Student: The target is a helix-turn-helix transcriptional regulator from Pseudomonadota.

Target sequence: MRHITSSQGRVAQVGRAIAWIGKNFRDRFSIEQLAAEIGMSSSSLHEHFRAVTAITPVQFQKQLRLQNARSLMLVEDIDVTTAALRVGYESSSQFSREYRRHFGEPPARDIGAIVESGVCGVGMRQEKAVAIEGECCFSR

Starting minibinder: QELSEEELLRRALEAARAYLRGDRAGREEAARRFFRLFGVDPDAMPEADLADFFRVFIEQFERLLQ

Tutor: All structures and binding effects here are computed predictions, not laboratory measurements.

Student: Does the binder with Leu8Phe and Phe38Tyr show enhanced affinity over the starting template?

Tutor: No, predicted affinity is diminished. Binder Leu8 rests on target Val11 and Ala12, and binder Phe38 on target Ala12 and Gly15. The variant has no reliable placement, suggesting that this close fit resists extra bulk or a hydroxyl.

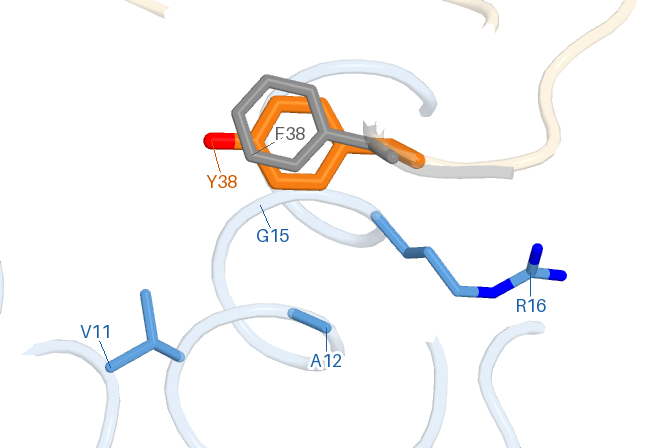
Phe38Tyr near target Ala12 and Gly15, with the old side chain gray, the new one orange and target residues blue. In every panel, a dashed line is a polar contact in that particular model; the description keeps to bonds found in a majority of the models.

Student: Is the binder improved by Glu5Ser and Glu59Gly?

Tutor: It appears not; predicted binding hardly changes, so the template stays. Binder Glu5 forms a salt bridge with target Arg10 and hydrogen-bonds to the nearby backbone, while serine only grazes target Ser7 and Val11. Those bonds seem dispensable. Binder position 59 has no stable contact either way.

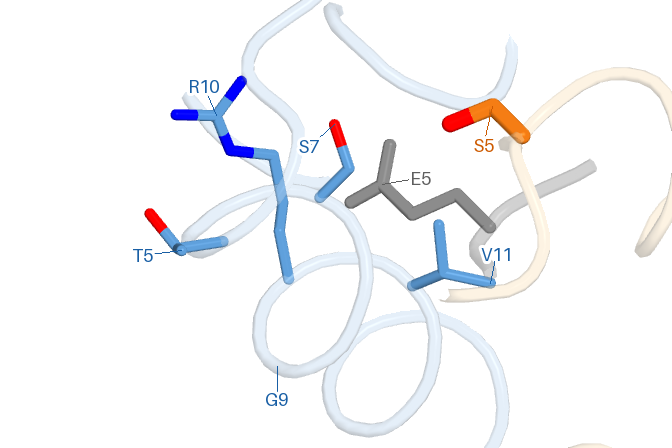
Glu5Ser near target Ser7, Arg10 and Val11.

Student: Sort Gln1Met with Arg55Gln and Phe57Asn: stronger binder, weaker binder, or no change?

Tutor: Weaker, the model predicts, with no dependable pose. Binder Gln1 is unengaged and Arg55 only brushes the target, but Phe57 lies against target Ile18. Making that hydrophobic contact polar is a plausible cause, though unproven.

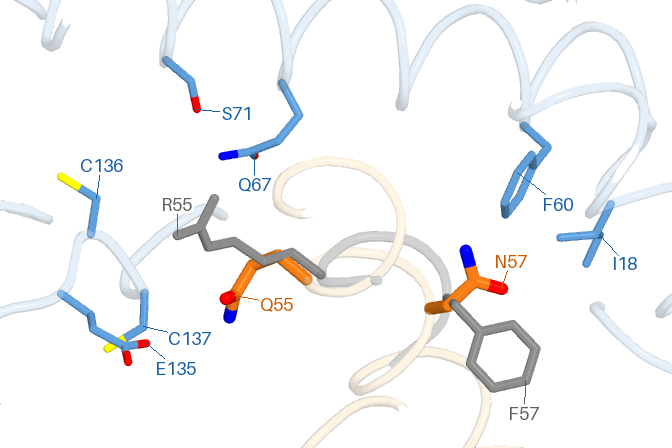
Phe57Asn and Arg55Gln laid onto the earlier pose, near target Ile18, Gln67 and Ser71.

Student: I'm tempted to drop Glu5Phe with Gln60Met. Would I miss a better binder?

Tutor: No, drop it; predicted binding declines and the placement becomes uncertain. The new nonpolar side chains cannot reproduce binder Glu5's salt bridge or Gln60's hydrogen bond to target Gln63. Since serine is tolerated at position 5, phenylalanine's bulk may matter more than the lost charge.

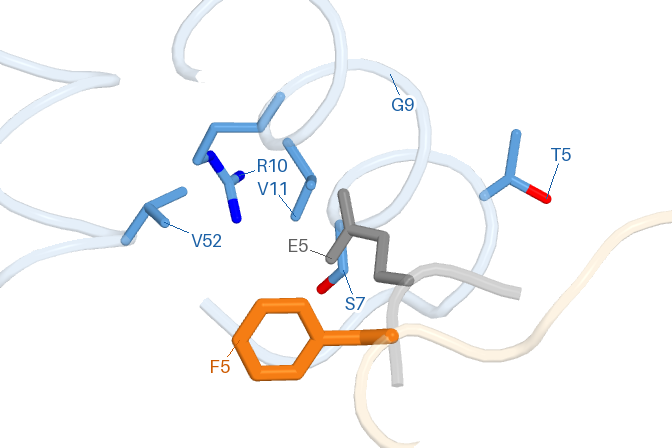
Glu5Phe near target Arg10, Val11 and Val52.

Student: Do Glu5Met and Arg55Ser bring a gain in affinity?

Tutor: No, they greatly reduce predicted affinity, leaving no trustworthy pose. Methionine puts a long nonpolar chain where glutamate meets target Arg10, and serine probably cannot reach target Gln67 and Ser71 as arginine just does. Either could contribute.

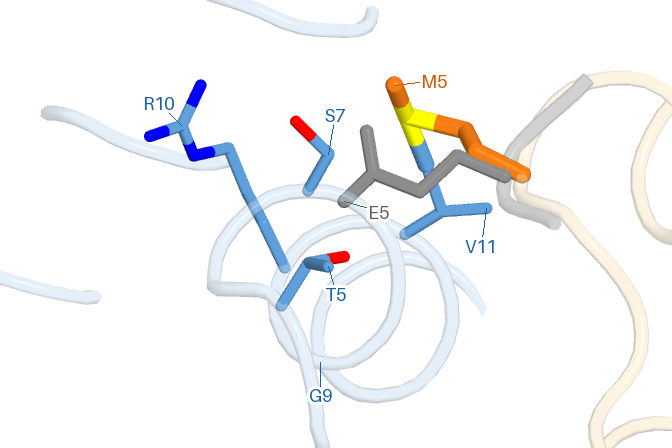
Glu5Met near target Arg10 and Val11.

Student: Does Phe53Ser with Arg55Thr enhance affinity?

Tutor: No, modelled affinity is sharply diminished, and no clear pose emerges. Binder Phe53, on helix 3, fills a hydrophobic patch formed by target Ile18, Ala19, Gly22, Phe60 and Leu64. Serine would probably leave it empty, though losing binder Arg55 may also count.

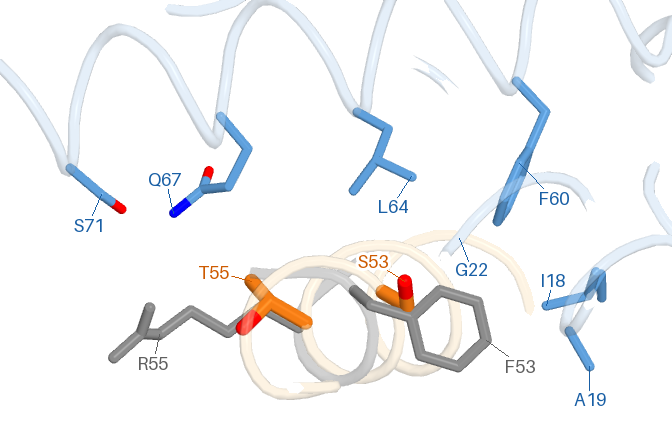
Phe53Ser and Arg55Thr near target Ile18, Phe60, Leu64 and Gln67.

Student: Is the binder improved by Pro46Gln and Ala48Phe?

Tutor: It appears so; predicted binding improves, and this becomes the template. Neither new residue touches the target steadily, and binder Pro46's packing and Ala44's backbone hydrogen bond with target Lys23 disappear. The binder shifts, settling its Arg55 against target Gln67, but the contacts don't clearly explain the gain.

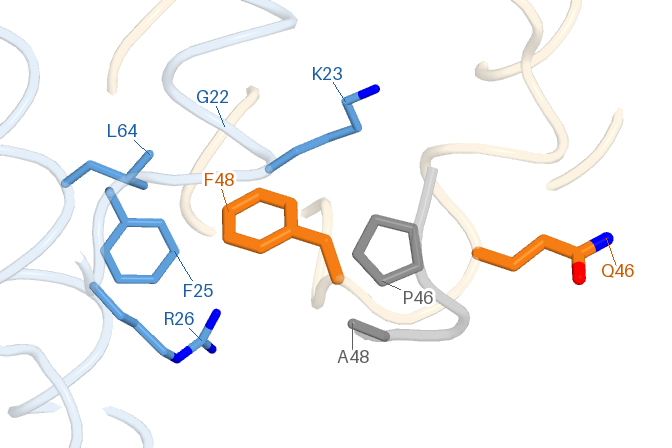
Ala48Phe and Pro46Gln near target Lys23, Phe25 and Arg26.

Student: Where does Leu8Arg with Phe35Ile and Phe38Asn fall: stronger, weaker or unchanged?

Tutor: Much weaker in the prediction, with no credible placement. The original residues cover target Val11, Ala19 and Gly15 along one helix. That nonpolar face probably suits large hydrophobic side chains better than charged, smaller or polar replacements.

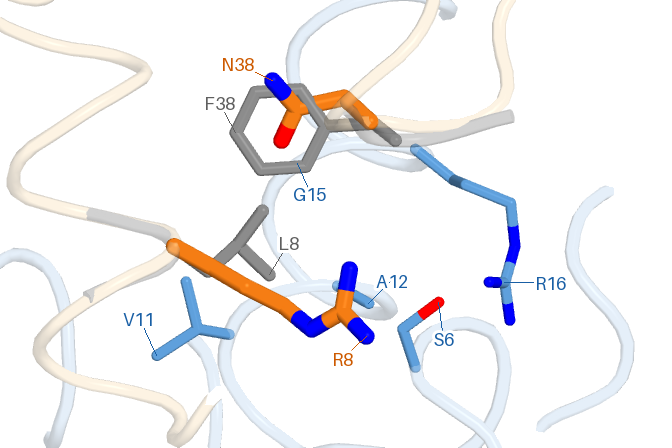
Phe38Asn and Leu8Arg laid onto the earlier pose, near target Val11, Ala12 and Gly15.

Student: Would dropping Gln46Ser with Glu47Asp and Leu64Arg mean missing a better binder?

Tutor: Yes, keep it as the template; it is predicted to bind far better. Binder Leu64 only skims target Val52 and Thr53, whereas arginine hydrogen-bonds to the backbone of target Ala51 and Val52 and rests on Thr53 and Ala54. Arginine suits the exposed carbonyls at a helix end, which may explain the gain. However, the pose also shifts, bringing binder Phe48 onto target Ser71, Leu72 and Val75, so the other mutations could help despite lacking stable contacts.

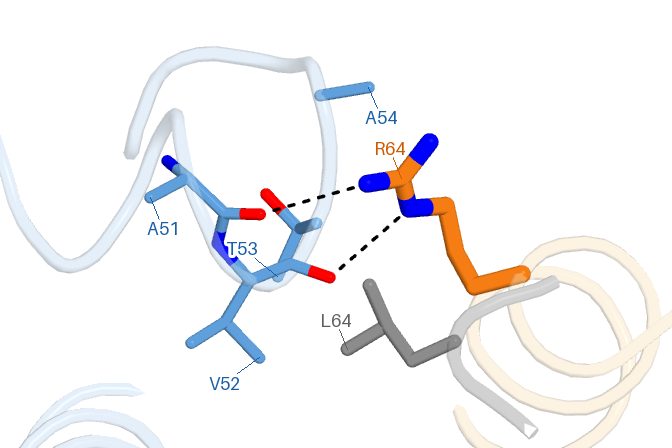
Leu64Arg near target Ala51, Val52, Thr53 and Ala54.

Student: Is Ala44Pro with Met45Leu a gain-of-affinity pair?

Tutor: No, computed affinity falls steeply. Binder Met45 reaches from a loop to target Gly22 and Lys23; leucine loses that contact, and proline barely reaches Lys23. Binder Phe48 and Phe53 also lose some packing, so this loop may help seat helix 3.

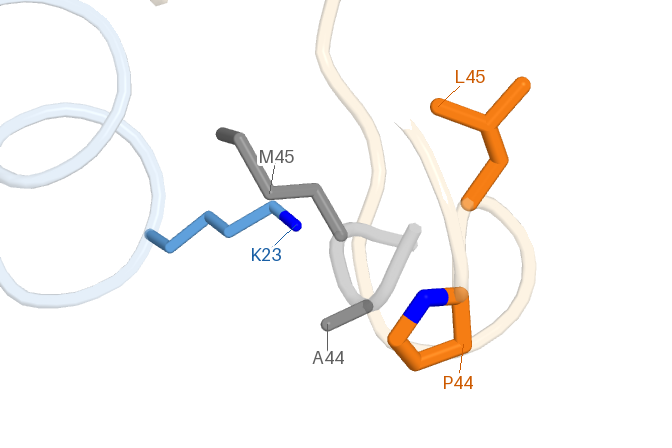
Met45Leu and Ala44Pro near target Lys23, with the old binder laid onto the new pose.

Student: Does Asp43Gln with Gln60Thr show enhanced affinity over the template?

Tutor: Yes, predicted affinity is enhanced, and both mutations carry forward. Binder position 43 loses its salt bridge to target Lys23, while position 60 trades target Ile55 and Gln63 for packing against Thr53. Compact threonine may fit better, but these contacts offer no clear explanation.

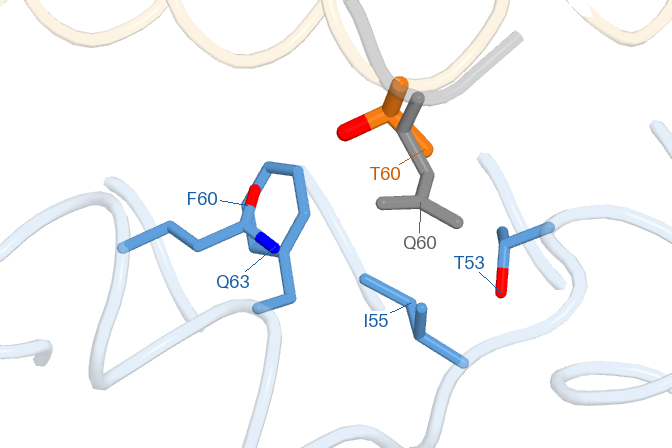
Gln60Thr near target Thr53, Ile55 and Gln63.

Student: Is the binder improved by Leu8Ile, Asp41Glu and Glu59Gln?

Tutor: It appears not; modelled binding is similar, and the template stays. Binder Ile8 keeps target Val11 but loses Ala12, suggesting that a similar hydrophobic residue suffices. Binder positions 41 and 59 make glancing contacts at most.

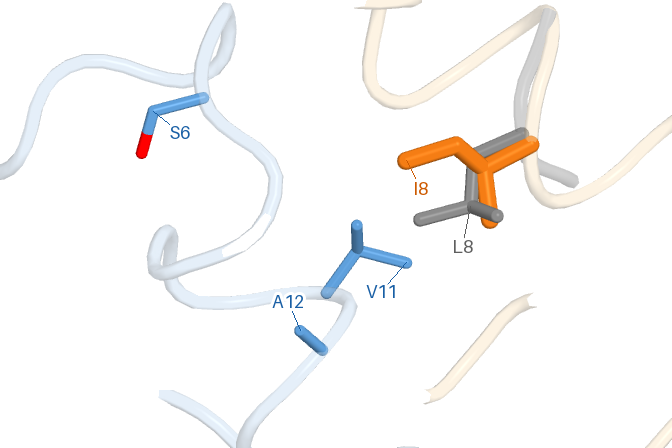
Leu8Ile near target Val11 and Ala12.

Student: Which bin takes Ala44Gly with Asp49Trp and Arg55Ser: stronger, weaker or no change?

Tutor: Far weaker, as modelled. Binder Asp49 makes a salt bridge with target Arg26 and a hydrogen bond to Asn68; tryptophan merely lies against them and Leu72. That polar pairing may matter, but binder positions 44 and 55 also lose their hold on target Lys23 and Gln67, and the pose shifts.

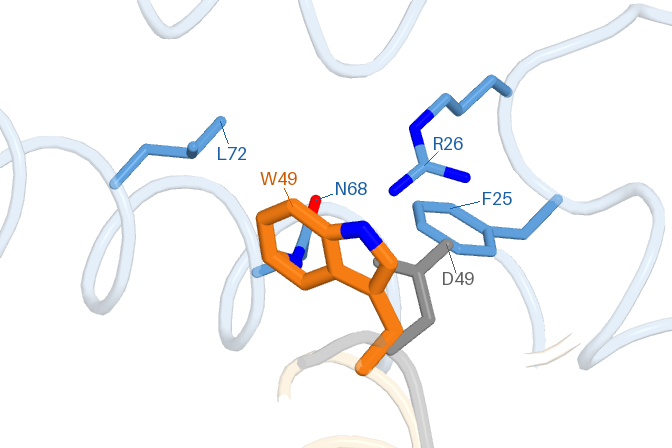
Asp49Trp near target Arg26, Asn68 and Leu72.

Student: If I discard Arg27Met with Asp49Phe, do I lose a better binder?

Tutor: No, discard it; predicted binding declines severely, with no settled pose. Binder Arg27 has no stable target contact, so suspicion again falls on replacing the carboxylate facing target Arg26 with an aromatic ring.

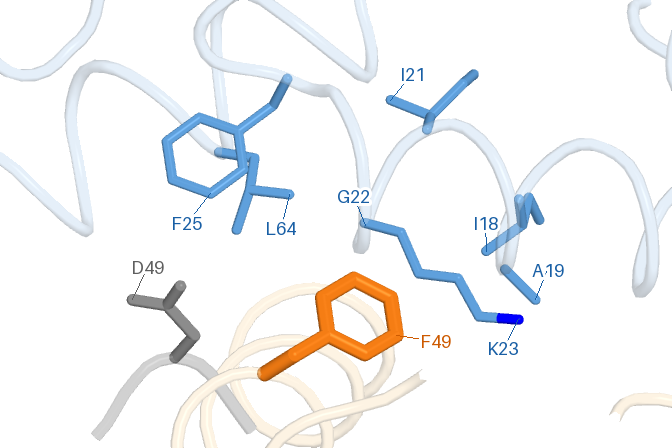
Asp49Phe laid onto the earlier pose, near target Gly22, Phe25 and Leu64.

Student: Do Leu9Val and Phe48Arg raise affinity?

Tutor: No, expected affinity is about unchanged, so neither is kept. Binder Val9 has less contact than leucine with target Val11. Binder Arg48 retains target Ser71 and Leu72, exchanging Val75 for a salt bridge to Glu76. A ring seems optional there.

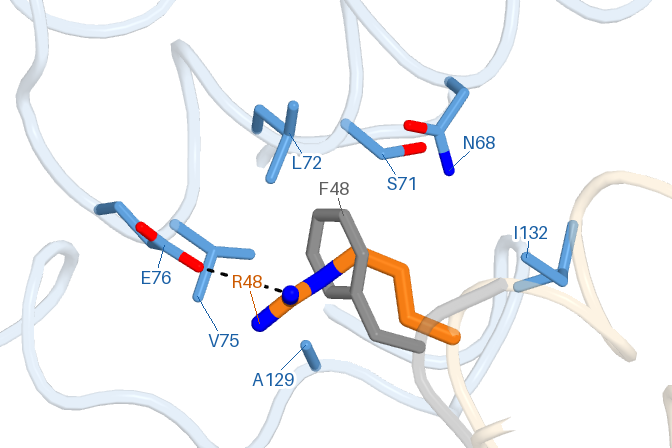
Phe48Arg near target Ser71, Leu72, Val75 and Glu76.

Student: Is affinity enhanced by Arg27Asn, Asp41Ser and Phe53Lys?

Tutor: No, it is greatly diminished in the model, which cannot place the binder reliably. Binder Arg27 and Asp41 hardly engage the target. The likelier cause is putting a charge where binder Phe53 nestles among target Ile18, Phe60 and Leu64.

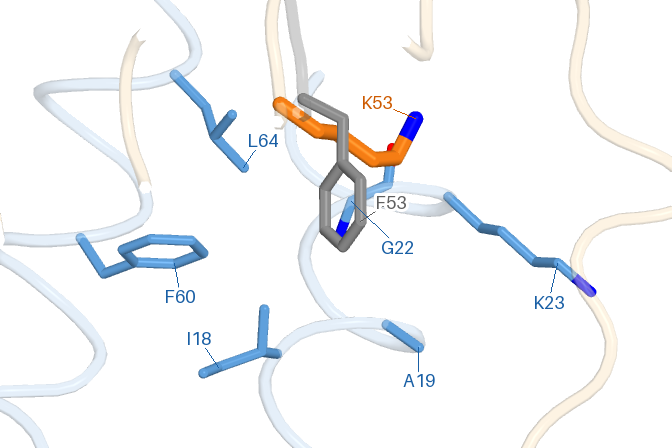
Phe53Lys near target Ile18, Phe60 and Leu64.

Student: Do Val40Tyr and Met45Thr improve the binder?

Tutor: It appears not; predicted binding worsens. Binder Tyr40 preserves valine's packing against target Arg16 and Ala19 and adds a hydrogen bond to Arg16's backbone. But binder Thr45 loses target Gly22 and Lys23, as leucine does, suggesting that methionine's reach matters.

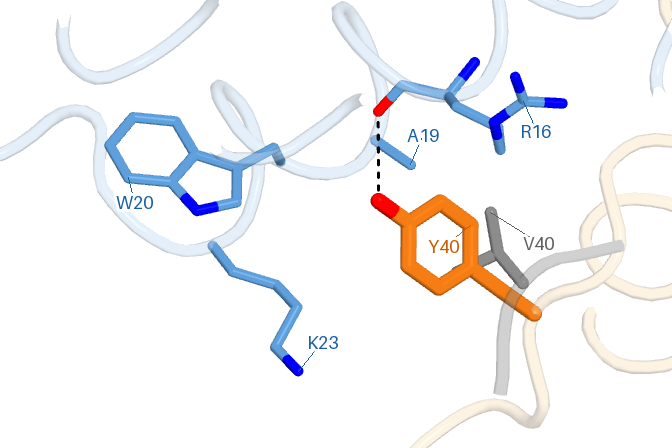
Val40Tyr near target Arg16 and Ala19.

Student: How would you sort Glu5Arg with Arg27Lys: stronger, weaker or unchanged?

Tutor: Much weaker, by prediction. Binder Arg5 leaves target Arg10 and Val11 for Ala51 and Val52, while binder position 27 stays unengaged. Given serine's tolerance, bulk or repulsion from target Arg10 is a likelier reason than the lost salt bridge alone.

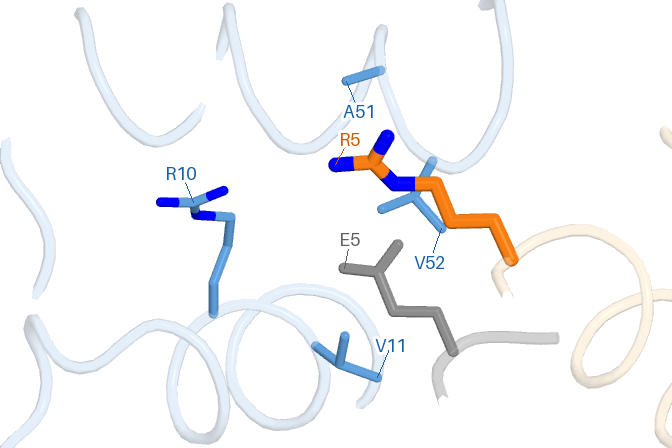
Glu5Arg near target Arg10, Val11, Ala51 and Val52.

Student: Would leaving out Phe48Ala with Asp52Asn cost me a better binder?

Tutor: No, it is predicted to bind about the same, so the template stands. Binder Ala48 gives up target Ser71, Leu72 and Val75, suggesting that this packing is dispensable. Binder Asn52 loses target Asn68 but keeps the packing against Gln67 and the hydrogen bond to Ser71.

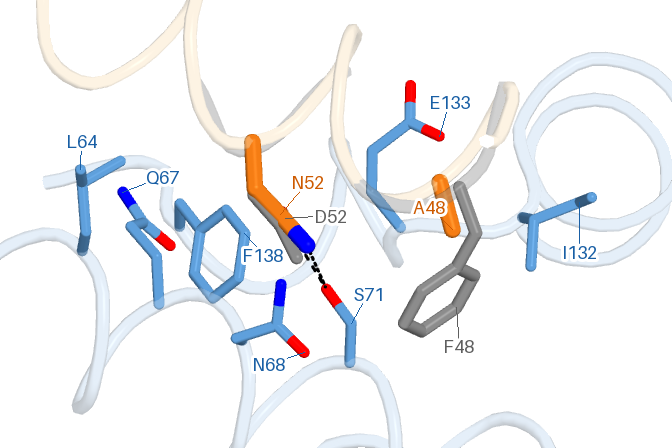
Asp52Asn and Phe48Ala near target Gln67, Asn68 and Ser71.

Student: Which design is best overall?

Tutor: The one carrying Asp43Gln, Pro46Ser, Glu47Asp, Ala48Phe, Gln60Thr and Leu64Arg. It is predicted to bind far better than the start, with a confidently modelled interface.

Final sequence: QELSEEELLRRALEAARAYLRGDRAGREEAARRFFRLFGVDPQAMSDFDLADFFRVFIETFERRLQ

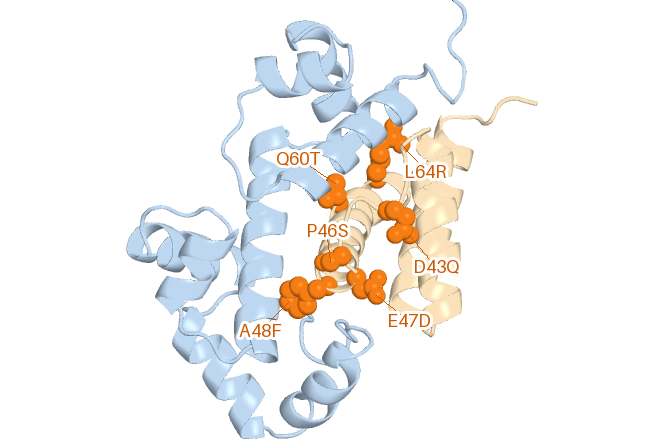
The final complex, with the target pale blue, the binder pale orange and side chains that differ from the start as orange spheres.

Student: What does this target want from a binder?

Tutor: The predictions favor a hydrophobic center: binder Phe53 among target Ile18, Phe60 and Leu64, supported by binder Val56, Phe57 and Phe61. They also favor binder Phe35, Phe38 and leucine or isoleucine at 8 along the target helix from Val11 to Ala19, with binder Met45 reaching target Gly22 and Lys23.

Around that center, they favor binder Asp49 facing target Arg26, binder Arg64 at the backbone of target Val52, compact threonine at binder position 60, and glutamate or serine at 5. Binder position 48 is permissive.

They argue against polar or charged replacements for the binder's central phenylalanines, aromatics at 49, shorter residues at 45, and bulky or positive ones at 5. Every variant lacking binder Arg55 also fares worse. Because each trial combines mutations, these preferences for individual positions remain inferences.